The target was an Hpt domain protein from Roseobacteraceae.

Target sequence: MFPQEHQEKFAKLRQNFLATLPQREAEIEDMVTALMESGPNQKVYEDLFVATHKLAGISATYGMAALGSRAEAAEAMVDQARKRRPDEESFYEILVAADLLAEELRRVSSLD

Starting minibinder sequence: SIEEQLEEVREYVRENPDLFLEAFRRFRAPRAAGRDADDDEGASESVREAIAYFERYRELFDRRQELQAQ

Predicted starting complex, target first:
Amino acid sequence: MFPQEHQEKFAKLRQNFLATLPQREAEIEDMVTALMESGPNQKVYEDLFVATHKLAGISATYGMAALGSRAEAAEAMVDQARKRRPDEESFYEILVAADLLAEELRRVSSLD
Amino acid sequence: SIEEQLEEVREYVRENPDLFLEAFRRFRAPRAAGRDADDDEGASESVREAIAYFERYRELFDRRQELQAQ
């Protein structure tokens, strides 16, 4: 692949990822709402782990440091919470981490 | 230390879980109008305090993340 063609293909892939961010934000917001209704919840923690794990990996690929940092923080907390007995402290921290991630998703989405 | 400051906020949350969740709801609302809610006396003061603790929690969370990334 020639250097110019590689740059154009990479930029297109990055734009495709950016186009998914509103949906990803909506999914995170729905999970936060579900947690606020249920309290600590293993099923929601598993879903949140999958979503944040993917975001962390893809953000690293496209050099989105702020988004990646938010995703990694939420991923780490929910990864620990999904593997152990629920507690209130981790629950509130997960809510904070997920909210910060959703905020960053909104910010990046609005940059267009 | 950062851990001592976090423990202070965690203690507040343990003692005031409903107020903390209300602050969280107001912070998430599109209007961010939790700050603009006309004060009903003590209830508004309690919610305003909870919002301050929520904002502090976010700041401390970020500082902890930065230290762990070093």

Nothing was measured in the laboratory; all structures and effects on binding were computed predictions.

The first candidate applied R28K/R58N to the starting design, the initial incumbent. Binder R28, in helix 2, had formed a salt bridge with target E29, hydrogen-bonded to the E29 backbone and T33, and rested against V32 and M36. Binder R58, in helix 3, had paired with target D99 and E103 and contacted L100. The predicted effect was strongly negative. The candidate could not be placed reliably on the target. Loss of the arginines' polar networks was a plausible cause, but the two changes could not be judged separately.

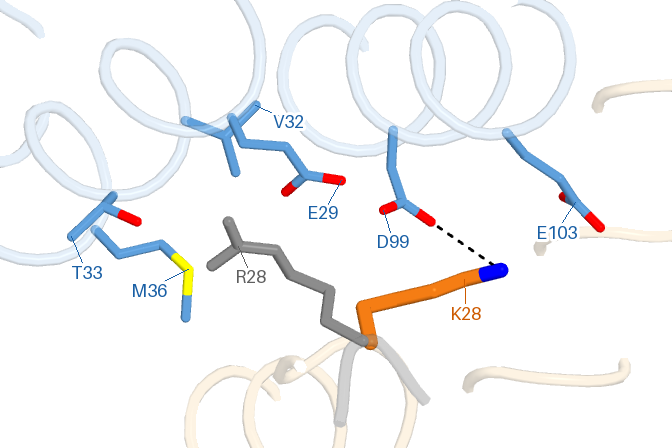
R28K is shown with the old side chain in gray, the new one in orange, and target E29, V32, T33 and M36 in blue. Here and below, any dashes link polar atoms that lie close in one sampled model; some don't hold up in repeat predictions, and the text doesn't count them.

R64M replaced a helix 3 arginine that had formed a salt bridge with target E93. The change was predicted to be tolerated, and the incumbent stayed. Methionine made no lasting contact with the target, which suggested that this salt bridge contributed little.

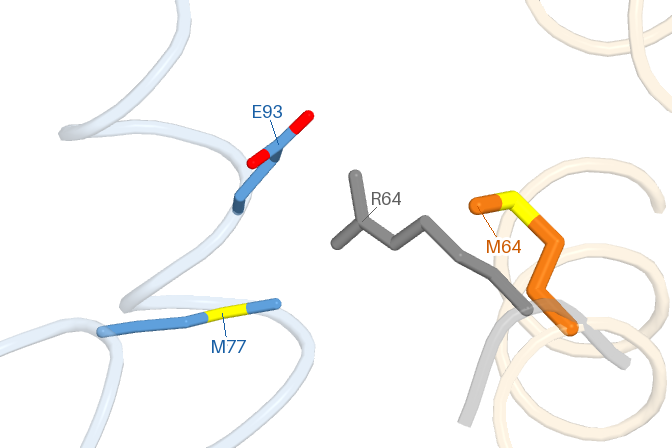
R64M is shown with target M77 and E93.

In Q65A, the helix 3 glutamine lying against target A73 became alanine. The candidate ranked about level with the incumbent and was not kept. Alanine only grazed target S69, while binder F54 gained contact with target V96 and binder F61 with target E93. These additions may have offset a small loss.

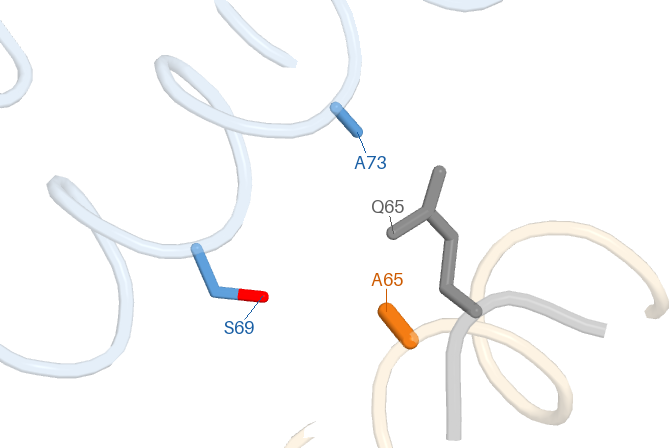
Q65A is shown with target S69 and A73.

F24E altered a helix 2 phenylalanine that had sat among target V32, M36, L95 and D99. Predicted affinity decreased sharply, and the change was dropped. No dependable binding arrangement emerged. A carboxylate was probably ill suited to this largely nonpolar patch, where it would have to shed water and approach the like charge of target D99.

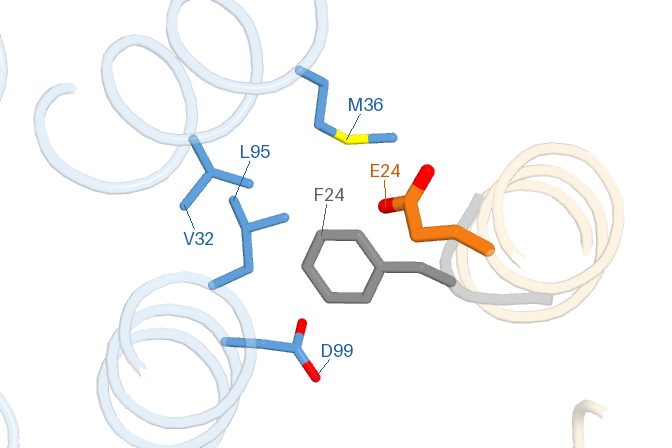
F24E is laid onto the incumbent's pose, with target V32, M36, L95 and D99.

The next candidate carried F20L/D62W. Binder F20, in helix 2, had leaned on target Y92, and binder D62, in helix 3, had formed a salt bridge with target R70. The result was a large predicted loss, so the incumbent remained. The modelled complex was too uncertain to assign contacts. A lost aromatic contact, added bulk at position 62, or both could have been responsible.

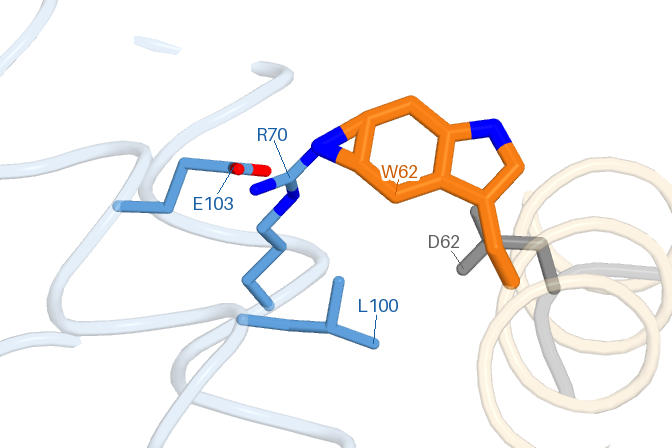
D62W is shown with target R70, L100 and E103.

R58W exchanged the arginine that had bridged target D99 and E103 and lain against L100. This candidate ranked far worse and was set aside. Its position on the target was unresolved. Tryptophan offered ample nonpolar surface but no positive charge, so it presumably could not replace arginine beside two acidic residues.

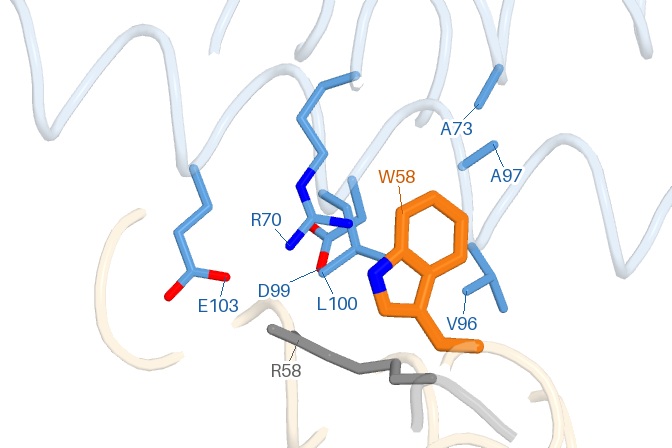
R58W is shown with target residues including V96, D99, L100 and E103.

In helix 1, R10N replaced an arginine that had formed salt bridges with target E89 and E93. Predicted affinity was essentially unchanged, and R10 was retained. Asparagine touched target E89 and hydrogen-bonded to it. Binder Q65 gained a hydrogen bond to the backbone of target S69, while binder Y57 lost one to target E93. A neutral polar contact appeared sufficient here.

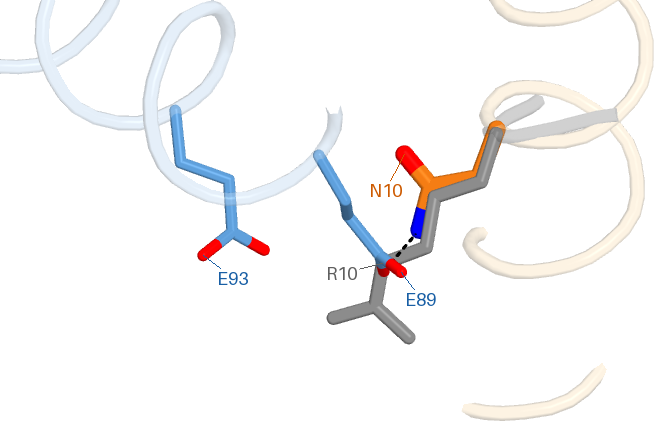
R10N is shown with target E89 and E93.

D62A removed the helix 3 carboxylate that had paired with target R70. The change was predicted to be advantageous, and this candidate became the incumbent. Alanine settled against target L100, and binder E66 took over the salt bridge with target R70. Packing against target E93 passed from binder Y57 to F61. The likely benefit was an added nonpolar contact that still left target R70 with a partner.

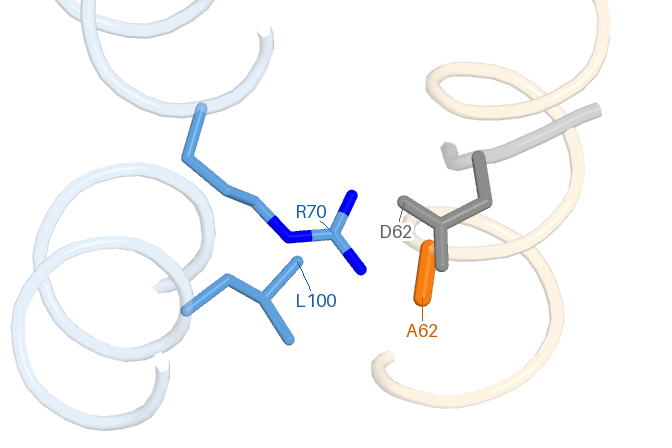
D62A is shown with target R70 and L100.

Near the end of helix 3, A69Y enlarged an alanine that had only brushed target S69. The predicted effect was neutral, leaving the incumbent in place. Tyrosine spread across target S69, E72 and A73. Covering this rather polar part of the surface apparently added little.

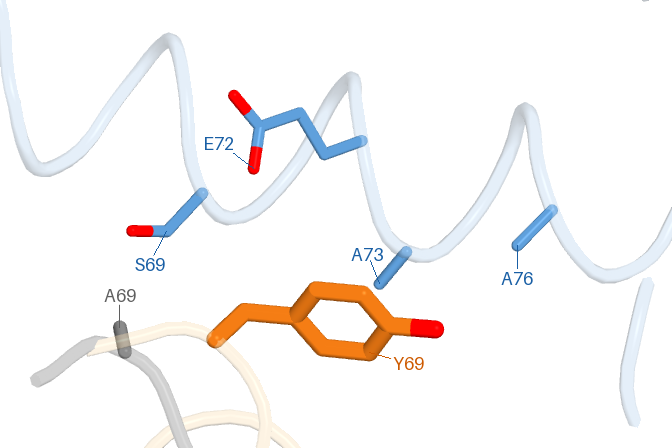
A69Y is shown with target S69, E72, A73 and A76.

F61L changed a helix 3 phenylalanine that had contacted target M77, E93, V96, A97 and L100. Predicted affinity increased greatly, and the change was carried forward. Leucine itself touched only target E93 and V96, but binder F20 and R58 now reached target V96, and binder Y57 again lay against target E93. The smaller side chain may have let neighboring residues seat more closely, although its own contacts did not explain the gain.

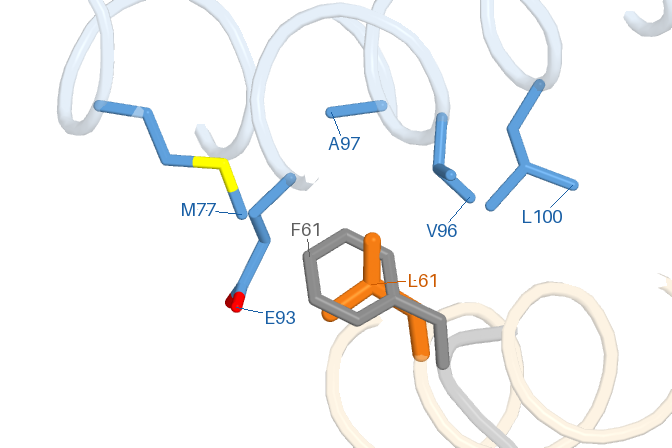
F61L is shown with target M77, E93, V96, A97 and L100.

F24H/F54H turned two phenylalanines into histidines. Binder F24 had occupied the patch formed by target V32, M36, L95 and D99, whereas binder F54, in helix 3, had made only glancing contact with target V96. The pair was predicted to be severely damaging and was discarded. H24 lost target V32, kept the other neighbors, reached V96 and hydrogen-bonded to D99; H54 stayed marginal. Binder P17 gained contacts with target E88 and Y92, and binder L21 with target M36, but the salt bridges from binder R28 to target E29 and from binder R58 to target D99 disappeared. More polar rings probably suited this surface poorly, though neither change was tested alone.

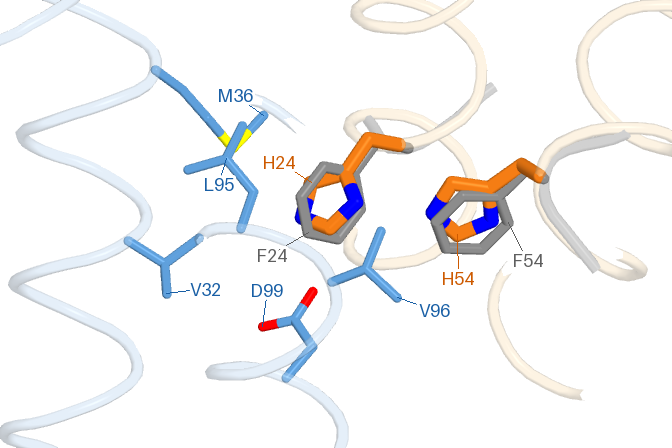
F24H/F54H is shown with target V32, M36, L95, V96 and D99.

R58L replaced the arginine that now rested on target V96 and L100 while pairing with D99 and E103. A large predicted loss followed, and the incumbent stood. No trustworthy placement was obtained. As with tryptophan, the outcome suggested that nonpolar contact could not substitute for a long, positively charged side chain here.

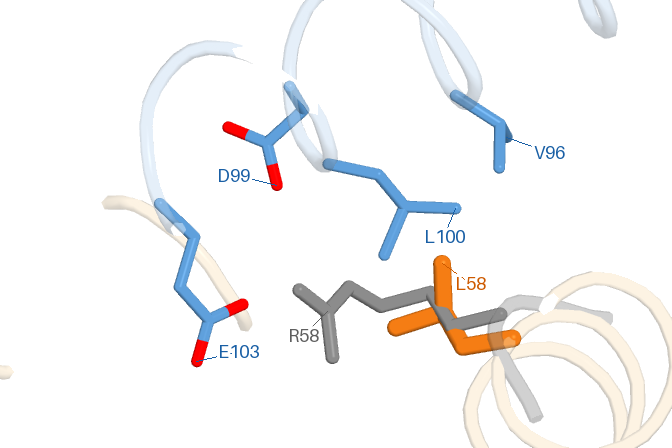
R58L is shown with target V96, D99, L100 and E103.

Another candidate combined R10N/R31D. In the incumbent, binder R10 had paired with target E93. Binder R31, in helix 2, had formed salt bridges with target E29 and D99 while touching the similarly charged R106. The candidate ranked worse and was not adopted. N10 again hydrogen-bonded to target E89, and D31 held no persistent contact. Binder P17, F20 and F27 lost their respective contacts with target Y92, V96 and D99. Because R10N had been tolerated in an earlier background, charge reversal at position 31, near acidic target residues, was the likelier cause.

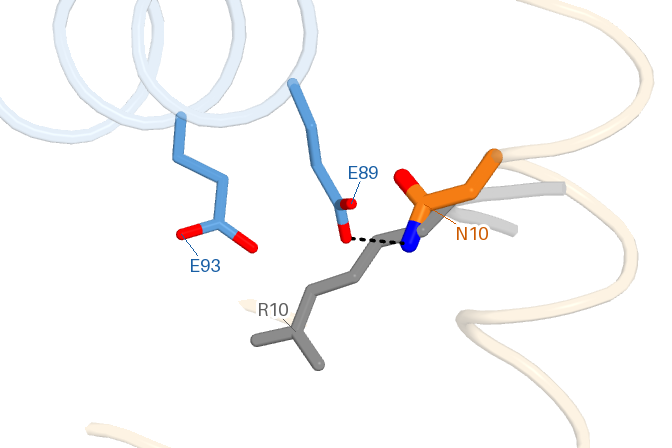
R10N is shown with target E89 and E93.

P30A/Q65I involved helices 2 and 3. Binder P30 had made no regular contact with the target, while binder Q65 had formed a backbone hydrogen bond with target S69, hydrogen-bonded to R70 and touched A73. The predicted effect was positive, and both changes entered the incumbent. A30 stayed clear of the target, and I65 lay against target S69, R70 and A73. Binder F24 gained target V96, binder F27 lost target D99, and binder R28 lost both its salt bridge to target E29 and its contact with M36. Isoleucine may have improved packing, and replacing proline may have steadied helix 2, but the credit could not be divided.

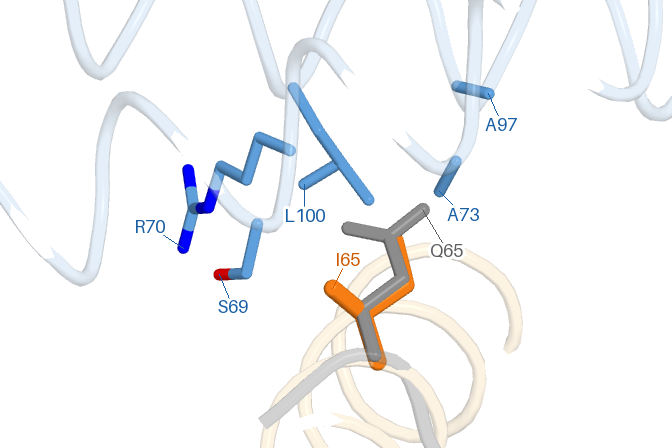
Q65I is shown with target S69, R70, A73, A97 and L100.

F27L altered a helix 2 residue that had only skimmed target D99. Predicted affinity held about steady, and the change was not taken up. Leucine had no stable partner on the target. Binder R28 recovered its salt bridge with target E29, and binder F54 gained contact with target V96 as binder F24 lost it. The ring at position 27 seemed dispensable.

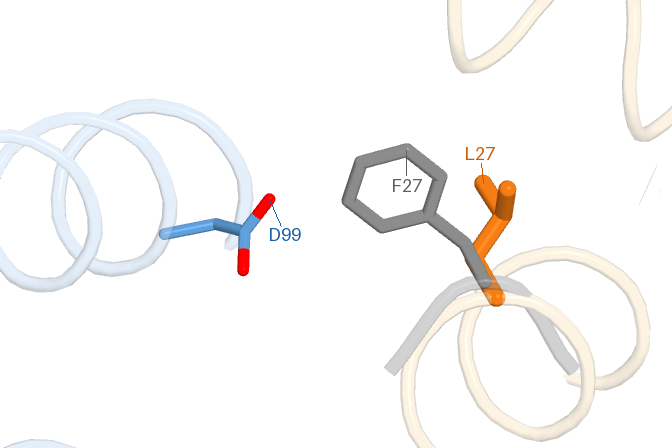
F27L is shown with target D99.

R64K substituted lysine for the arginine paired with target E93. There was no appreciable predicted gain or loss, so the incumbent was kept. Lysine preserved the charge but did not engage the target consistently, again implying that the salt bridge mattered little.

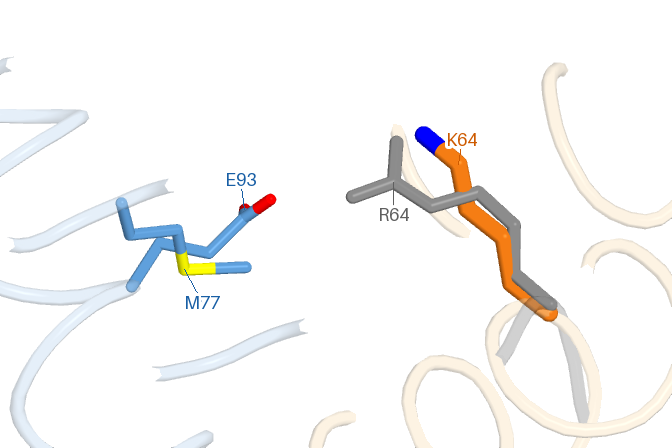
R64K is shown with target M77 and E93.

In F24W/R64N, the outgoing phenylalanine had touched target V32, M36, L95, V96 and D99, and the outgoing arginine had paired with target E93. Predicted affinity decreased, and neither change was retained. W24 kept those neighbors except target V32, and N64 made no sustained contact. Binder R28 lost target V32 and its hydrogen bond to the E29 backbone. Contact with target M36 shifted from binder R25 to R28, and binder P17 reached target E88. Given the tolerance seen at position 64, the larger ring had probably disturbed the fit of helix 2, though it was not tested alone.

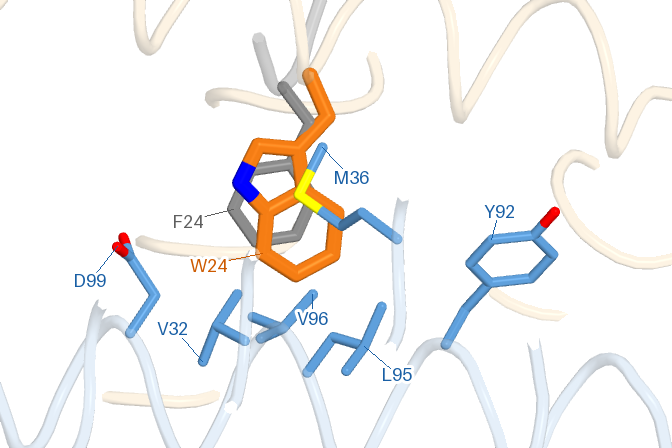
F24W is shown with target V32, M36, Y92, L95, V96 and D99.

Q5E/S44D placed acidic residues in helix 1 and a loop, at positions that had not consistently touched the target. The pair was predicted to be tolerated, without displacing the incumbent. Neither new residue engaged the target, so the added charges were presumably too remote to matter.

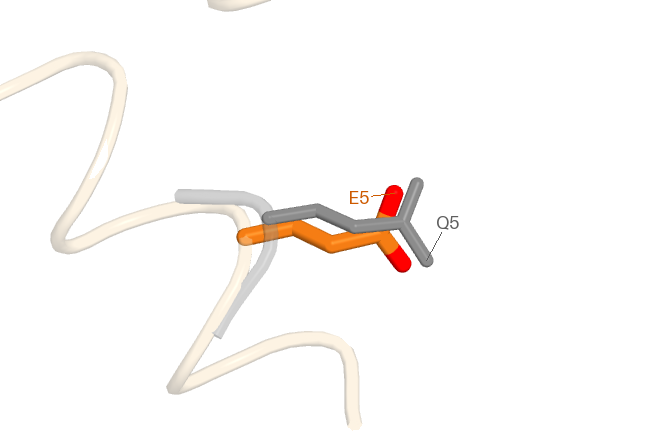
Q5E is shown, with no target residue near enough to be drawn.

R64L put leucine in place of the arginine salt-bridged to target E93. It ranked about the same as the incumbent, which was retained. Leucine found no lasting contact, matching methionine and lysine and supporting the inference that this position was permissive.

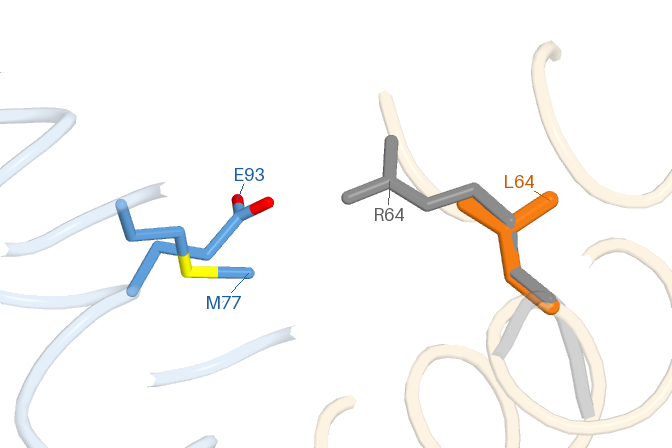
R64L is shown with target M77 and E93.

The best design overall carried P30A/F61L/D62A/Q65I. It ranked far better than the starting design, and its interface was predicted with confidence.

Final sequence: SIEEQLEEVREYVRENPDLFLEAFRRFRAARAAGRDADDDEGASESVREAIAYFERYRELLARRIELQAQ

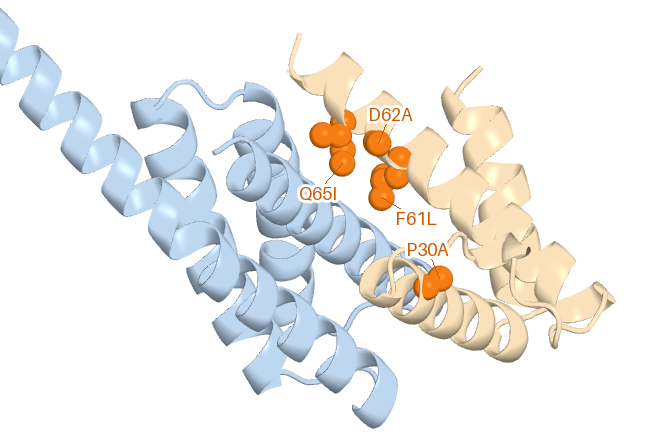
The whole final complex is shown with the target in pale blue, the binder in pale orange, and the side chains changed by P30A/F61L/D62A/Q65I as orange spheres.

The predictions favored a binder that covered the target's nonpolar surface, around V32, M36, Y92, L95, V96 and L100, and met the adjoining acidic residues with arginines. The clearest preferences were at binder positions 24 and 58. Phenylalanine was favored at 24, where every candidate with a charged, more polar or larger residue ranked worse. Arginine was favored at 58, facing target D99 and E103, where every candidate with an uncharged replacement suffered a large predicted loss. Binder R28, near target E29 and T33, binder R31, near target D99, and binder F20, against target Y92, also appeared worth keeping, although that evidence came from paired changes.

Along binder helix 3, the predictions favored compact nonpolar side chains: leucine over phenylalanine at 61, beside target V96, and alanine over aspartate at 62, beside target L100. Isoleucine at 65 was favored in combination with alanine at 30. Binder positions 5, 10, 27, 44, 64 and 69 accepted substitutions with little predicted effect, so neither an extra contact nor a salt bridge was valuable in itself. What the predictions argued against was adding polarity or bulk at position 24, removing the positive charge at 58 and, more tentatively, placing an acidic residue at 31.